The target is the Trm112p-like protein from Nitrososphaerota.

Target sequence: MNKTMIDILACPIDKNHPLELFEIKEKENVVSEGALFCPKCSRFYPIIEEIPIMLPDELRDKKQEIQFLENFKDKLPEKIITKANPWHL

Starting nanobody (VHH) sequence: EVQLVESGGRLVRTGGSLRLSCAASGFLFENSIVGWFRQAPGKEREVVAAIFWDGSSEWHADFVKGRFTISRDNAKNTVYLQMNSLKPEDTAVYYCAAVDFDERGLPSQYWGQGTQVTVSS

Modelled complex:
Amino acid sequence: MNKTMIDILACPIDKNHPLELFEIKEKENVVSEGALFCPKCSRFYPIIEEIPIMLPDELRDKKQEIQFLENFKDKLPEKIITKANPWHL
Amino acid sequence: EVQLVESGGRLVRTGGSLRLSCAASGFLFENSIVGWFRQAPGKEREVVAAIFWDGSSEWHADFVKGRFTISRDNAKNTVYLQMNSLKPEDTAVYYCAAVDFDERGLPSQYWGQGTQVTVSS
């Protein structure tokens, strides 16, 4: 997703804005890998292959997202890696 | 084909008011977050305001807070930006933008072509 467009996103659960962006990989102002974090409910939303996964908890893939956290545990803050909702390491 | 078409940009005097419109087509408007962005000459594009798909939540940048109001009319697939107390620094091209979520909640993004707002002293 284009970094400028991320500024209009809100948490799909509690509608909180702004979300905190953590960039892992960027190409031409597009975040290809990263995370969005809602400071109100402490949910994270991974950005995988340029797509922010902004779904309700019941539609999210826990196995994929745990693997995402493992893959990027040295590049994301503790509030995401070990403390975020809906799951963490 | 997705289209976002801005209108209403024109020359106004400092302290004046202006209402911008953004007409949307080609996507499910009621599943979108819609925002207004602006870009002044020599500056980066910046968010002005955004509104949630059902109108239940809206936010405005601090530099326009209390002066600009975003709203939406889902029956007309249109988003508005009411601009009051205009200043010369509000001179910019104003862009409508949308993030549309599919039935799985995956986003797509769209931009309008922009409308010029010029505020004279």

All structures and outcomes here are computed predictions about the interface, not measurements.

The first round makes the mutations G105T/Y110F in the binder's CDR3 (numbering is sequential along each chain). Gly105 grazes target Met54 and Leu55, and Tyr110 grazes target Met5. The prediction is no change in binding, so the starting design remains the baseline. Both new residues stay peripheral. Elsewhere, binder Trp53 gains packing on target Ala10 and Lys15 while binder Asp54 loses its salt bridge to that lysine, among other shifts that may cancel out.

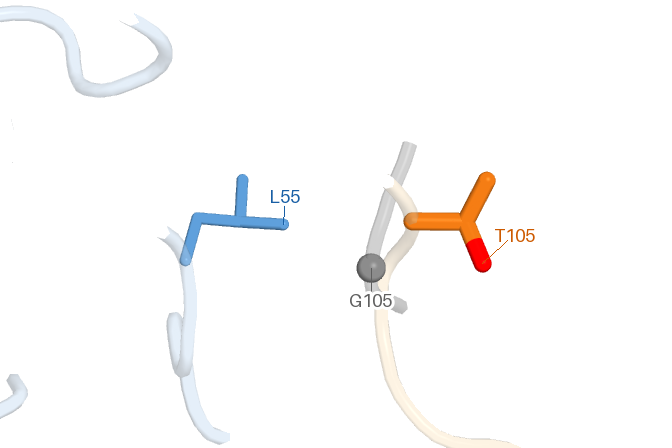
G105T beside target Leu55, with the old residue in gray, the new one in orange and the target in blue. Throughout, dashed lines are the polar contacts of just the one model drawn; the discussion ignores those that don't recur across predictions.

Round two, P107S, replaces a CDR3 proline that rests against target Met1, Ile51 and Pro52. Introduced into the binder, it improves predicted affinity and becomes the baseline. Ser107 only brushes those residues, while binder Trp53 gains contact with target Pro12. Serine may let the loop settle differently in this context, though its own contacts do not explain the gain.

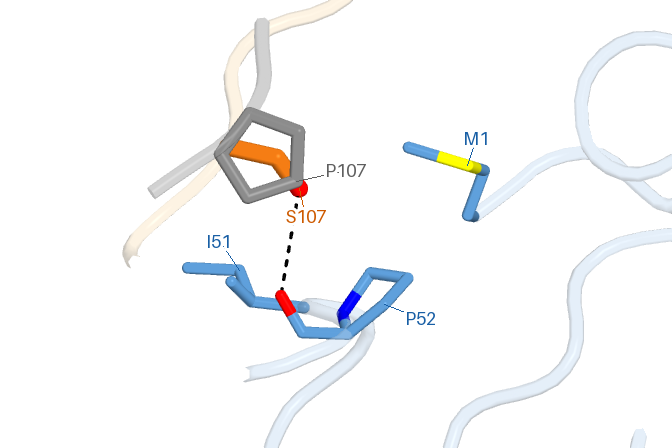
P107S with target Met1, Ile51 and Pro52.

Round three tries Q109E, where CDR3 lies against target Met1 and Met5. The variant should bind about as well as the baseline, and is not kept. Glu109 retains both contacts and hydrogen-bonds to the backbone of target Asn2, a gain perhaps offset by the cost of desolvating a charge.

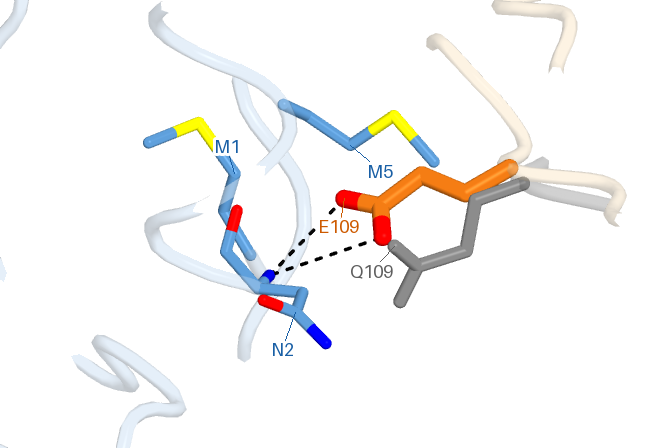
Q109E with target Met1, Asn2 and Met5.

Round four is G105W. In the baseline, Gly105 forms a backbone-to-backbone hydrogen bond with target Met54. Modelled target engagement is reduced. Trp105 loses the bond and merely skims target Ile51, and binder Val99 leaves target Met1. A large side chain probably keeps the two backbones apart.

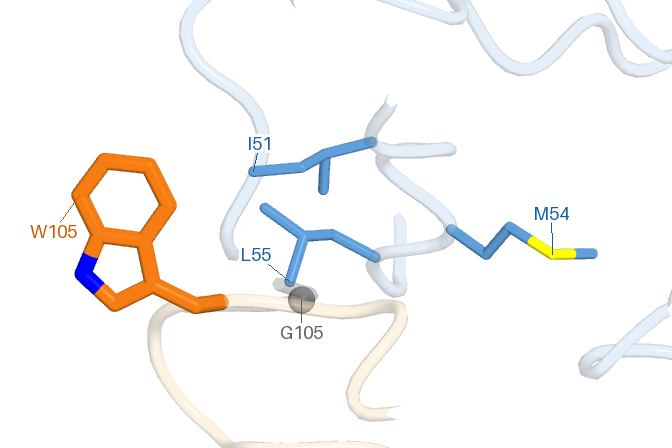
G105W with target Ile51, Met54 and Leu55.

Round five introduces I33L/R104H. Ile33 in CDR1 packs against target Ile8 and Leu9, while Arg104 in CDR3 grazes target Ile53 and Leu55. This binder is expected to hold the target much as the baseline does, and the pair is set aside. Leu33 keeps only the Leu9 contact and His104 remains marginal, suggesting some tolerance for a similar aliphatic shape at position 33.

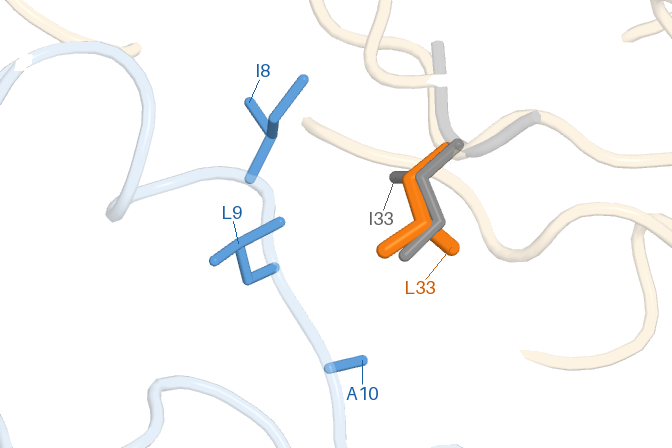
I33L with target Ile8, Leu9 and Ala10.

In round six, A50I/L106M alters a CDR2 alanine lying against target Ile8 and a CDR3 leucine lying against target Ile51. The prediction is a far worse binder. The variant cannot be placed reliably on the target, so its contacts are unknown. Isoleucine may overfill the space beside target Ile8, but neither mutation is tested alone.

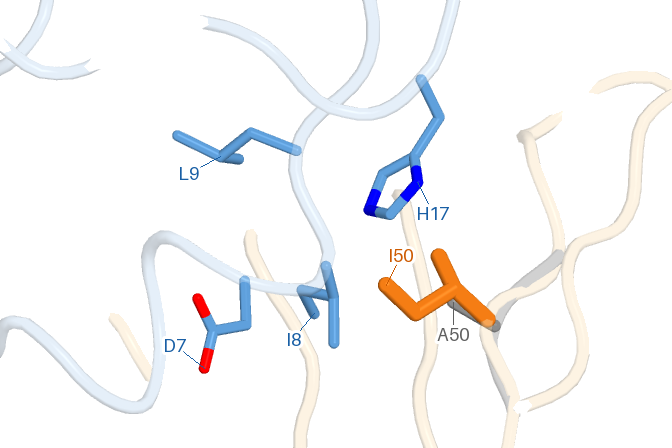
A50I, laid onto the earlier design's pose, with target Asp7, Ile8, Leu9 and His17.

Round seven, V34M/G105M, changes a CDR1 valine that scarcely reaches target Ile8 and the glycine bonded to target Met54. Together the mutations compromise predicted affinity. Met34 has no lasting target contact, and Met105 trades the backbone bond for glancing touches. That loss echoes G105W and suggests a need for glycine in this loop conformation, although Met34 may contribute.

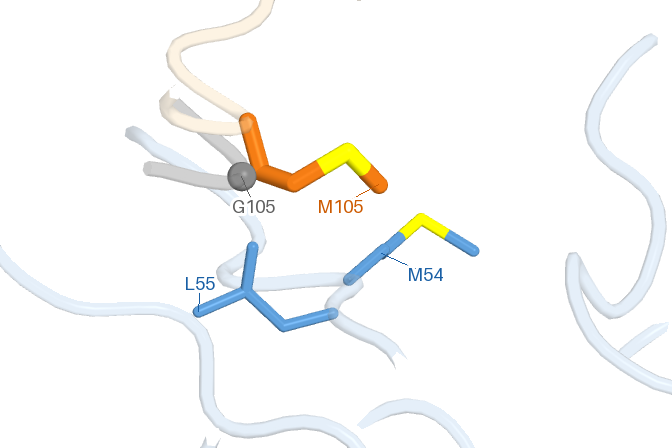
G105M with target Met54 and Leu55.

Round eight makes F52L/D54G in CDR2. Phe52 covers target Ala10, Pro12 and Lys15, and Asp54 forms a salt bridge with the lysine. The variant should bind less tightly than the baseline. Leu52 reaches only Ala10, Gly54 makes no stable contact, and binder Ser56 and Ser57 also release Lys15. The loop's lost grip on this lysine is the likely cause.

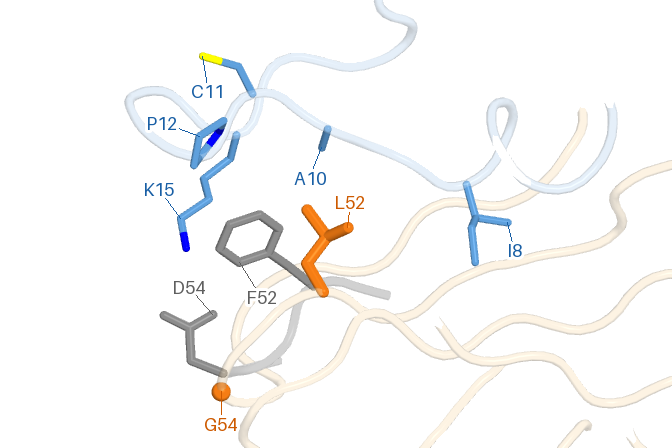
F52L/D54G with target Ile8, Ala10, Cys11, Pro12 and Lys15.

Round nine, S57G, removes a CDR2 side chain that leans on target Lys15. Computed target engagement improves, and S57G joins P107S in the baseline. Gly57 has no steady target contact, and the Asp54 salt bridge is among the interactions lost. However, binder framework residues Phe37, Arg45 and Val47 gain packing on target Met5, Thr4 and Ile8, respectively. Glycine may give the binder room to seat its framework against the target helix.

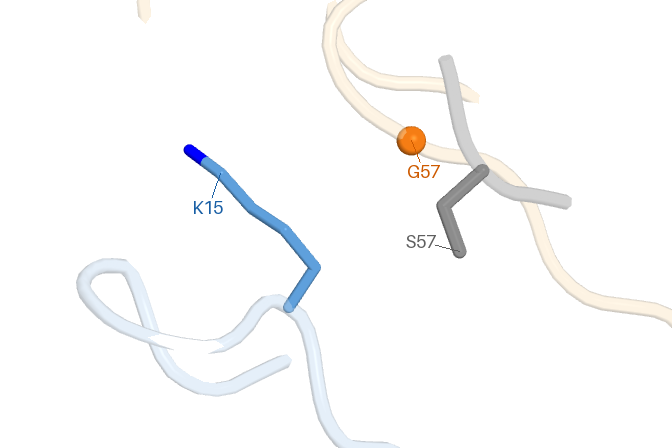
S57G beside target Lys15.

Round ten tests F52L/F101K. Phe52 now contacts target Ala10 and Lys15, and Phe101 in CDR3 contacts target Leu9 and Met54. This binder is predicted to hold the target far more loosely. Leu52 keeps only Lys15, Lys101 finds no steady partner, and the newly gained framework contacts disappear. Lysine is probably a poor match for the nonpolar patch, though the two effects cannot be separated.

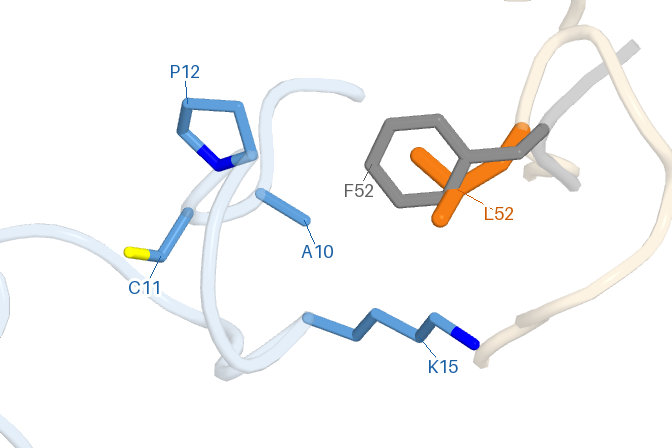
F52L with target Ala10, Cys11, Pro12 and Lys15.

Round eleven applies S107P/Q109E in CDR3. Ser107 lightly touches target Met1, Ile51 and Pro52, while Gln109 rests on target Met1 and Met5. The prediction is a better binder, and both mutations enter the baseline. The restored proline packs against Ile51, and Glu109 keeps the methionines while bonding to the backbone of target Asn2. Earlier, serine outperformed proline and Q109E alone was neutral, so the benefit seems to depend on their pairing or on Gly57.

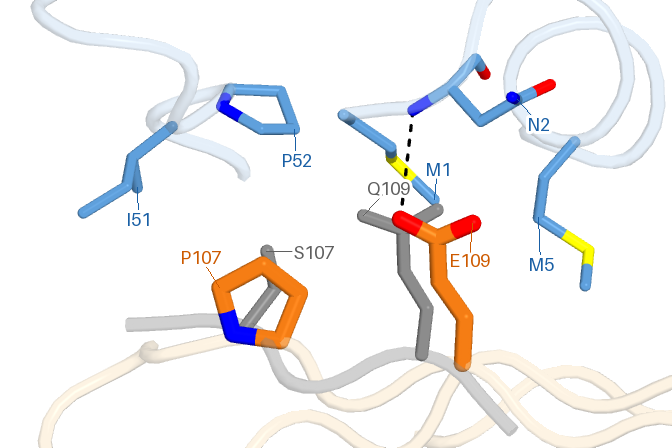
S107P/Q109E with target Met1, Asn2, Met5, Ile51 and Pro52.

Round twelve, S56Y, replaces a CDR2 serine that hydrogen-bonds to target Lys15. In the binder, this mutation lowers predicted affinity. Tyr56 packs against the lysine without the bond, neighboring contacts rearrange, and binder Trp59 and Phe101 let go of target Ile8 and Leu9, respectively. Aromatic packing apparently cannot replace the short polar link.

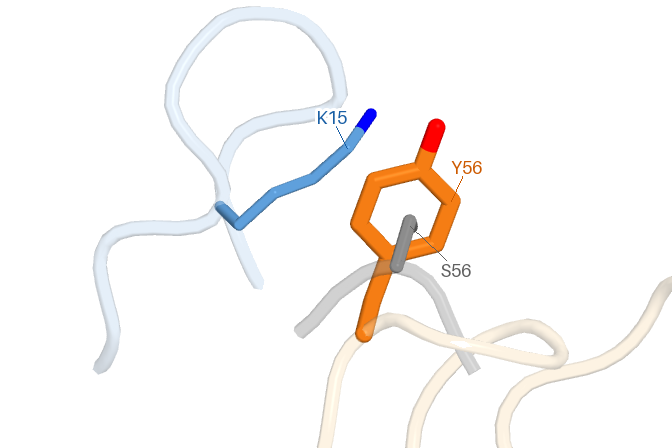
S56Y beside target Lys15.

Round thirteen tries S56P at the same hydrogen-bonding serine. The variant should bind less tightly than the baseline. Pro56 hardly reaches target Lys15. Tyrosine and proline differ greatly, yet both lose the hydrogen bond, which points to that bond as serine's contribution.

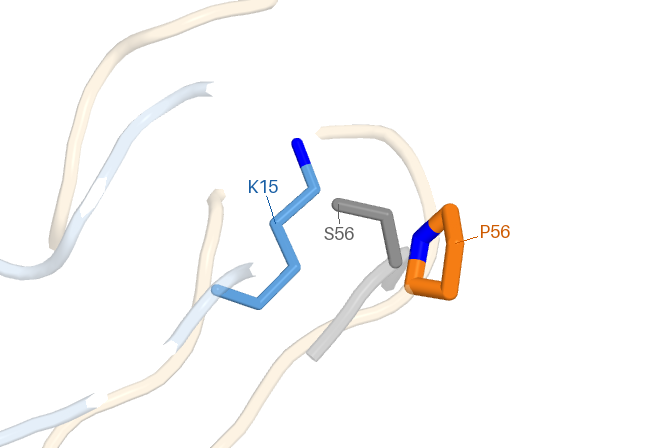
S56P beside target Lys15.

Round fourteen is A98Y, at a CDR3 alanine in faint contact with target Met5. Modelled target engagement is greatly reduced. Tyr98 still only grazes Met5, and binder Leu106 gains packing on target Ile51, so the contacts do not explain the result. The ring might strain the base of the loop.

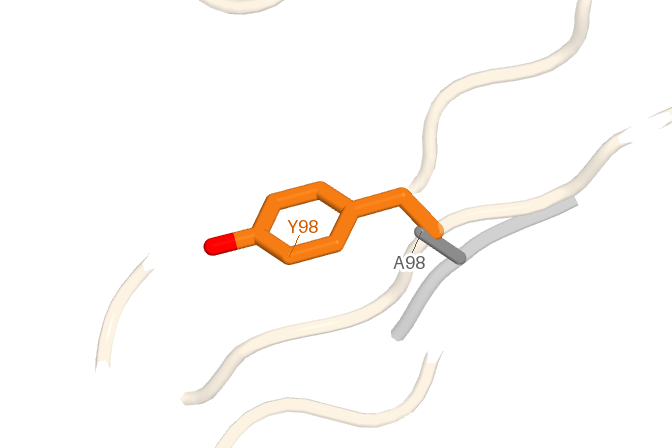
A98Y, with no target residue near enough to be drawn.

Round fifteen, F52Y, adds a hydroxyl to the CDR2 ring lying on target Ala10 and Lys15. This binder is expected to bind much like the baseline, which stays unchanged. Tyr52 keeps Lys15 but not Ala10, and binder Glu109 gains packing on target Asn2. Retaining an aromatic face against the lysine's hydrocarbon stem may be sufficient.

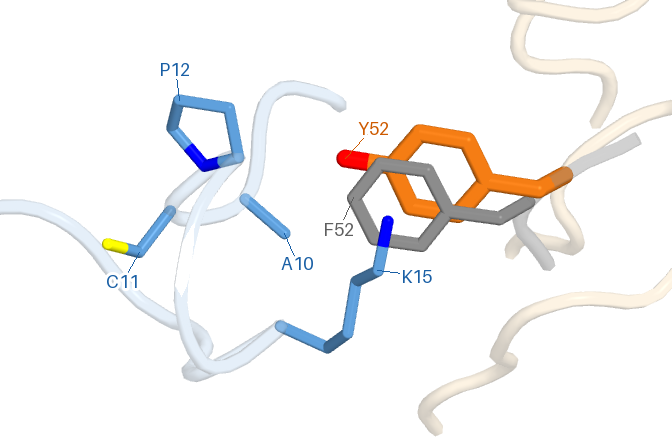
F52Y with target Ala10, Cys11, Pro12 and Lys15.

Round sixteen, G57A, adds a methyl group where CDR2 at most brushes target Lys15. The prediction is a far worse binder. Ala57 packs against the lysine, but binder Phe37, Val47 and Phe101 lose target Met5, Ile8 and Leu9, respectively. This partly reverses the shifts seen with S57G, suggesting that even a small side chain here props the framework away from the helix.

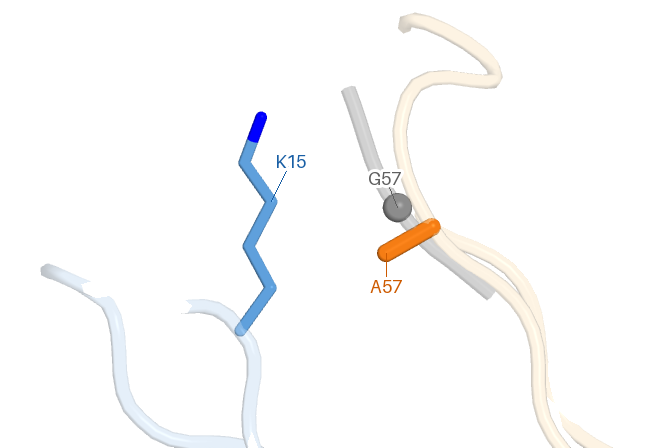
G57A beside target Lys15.

Round seventeen makes A50V/E109W. Ala50 sits against target Ile8, while Glu109 contacts target Met1 and Met5 and bonds to the Asn2 backbone. Introduced together, the mutations severely compromise predicted affinity. Val50 adds contact with target His17, and Trp109 moves onto target Thr4, Met5 and Ile8, losing the hydrogen bond. Binder Phe37 and Val47 lose contacts with those same helix residues, so the added bulk probably displaces the framework, though neither mutation can be singled out.

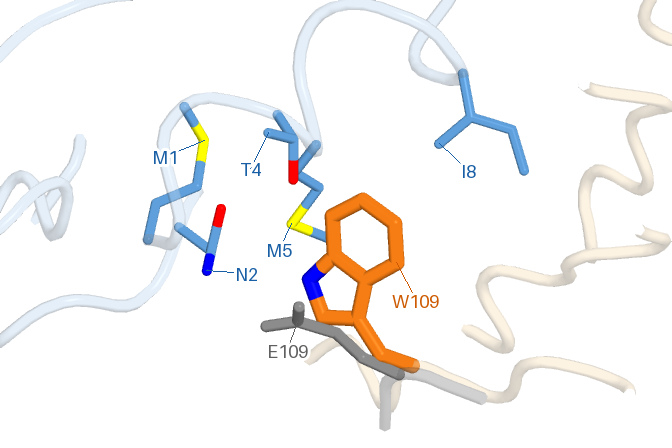
E109W with target Met1, Asn2, Thr4, Met5 and Ile8.

The best design of the series is the baseline from round eleven, which differs from the start by S57G/Q109E, position 107 having returned to proline. It is predicted to bind far better than the starting design, and its interface is modelled with confidence.

Final sequence: EVQLVESGGRLVRTGGSLRLSCAASGFLFENSIVGWFRQAPGKEREVVAAIFWDGSGEWHADFVKGRFTISRDNAKNTVYLQMNSLKPEDTAVYYCAAVDFDERGLPSEYWGQGTQVTVSS

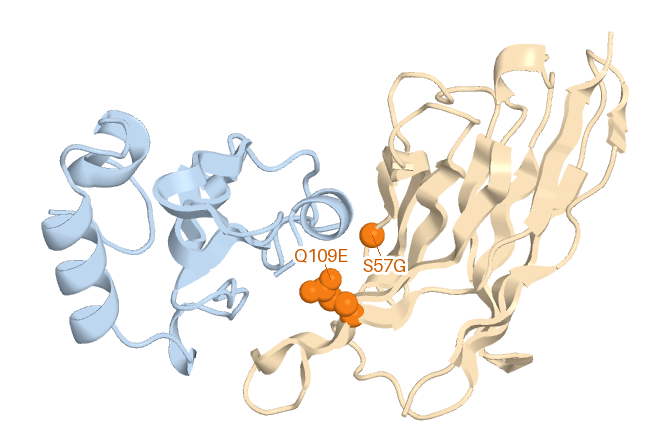
The whole final complex, with the target in pale blue, the binder in pale orange and the S57G/Q109E positions as orange spheres.

The predictions favor a binder that fits a hydrophobic surface closely around the target's N-terminal helix, especially Thr4, Met5, Ile8 and the adjoining Leu9. Binder framework residues Phe37, Val47 and Trp111 supply this surface together with Ile33, Ala50, Trp59, Ala97 and Val99. In CDR3, Phe101 and Pro107 extend the nonpolar contact to target Met54 and Ile51, and Glu109 reaches the backbone of target Asn2. The advantage of Pro107 and Glu109 appears only when they are combined in the presence of Gly57.

Around target Lys15, the favored binder has an aromatic ring at position 52, a hydrogen-bonding serine at 56 and glycine at 57, while the Asp54 salt bridge appears dispensable. The predictions disfavor a side chain at binder position 57 and bulk at 98 or 105. On the weaker evidence of paired mutations, they also disfavor larger residues at 50, leucine at 52, lysine at 101 and tryptophan at 109. An added local contact seems to be worth little when it draws the framework away from the target helix.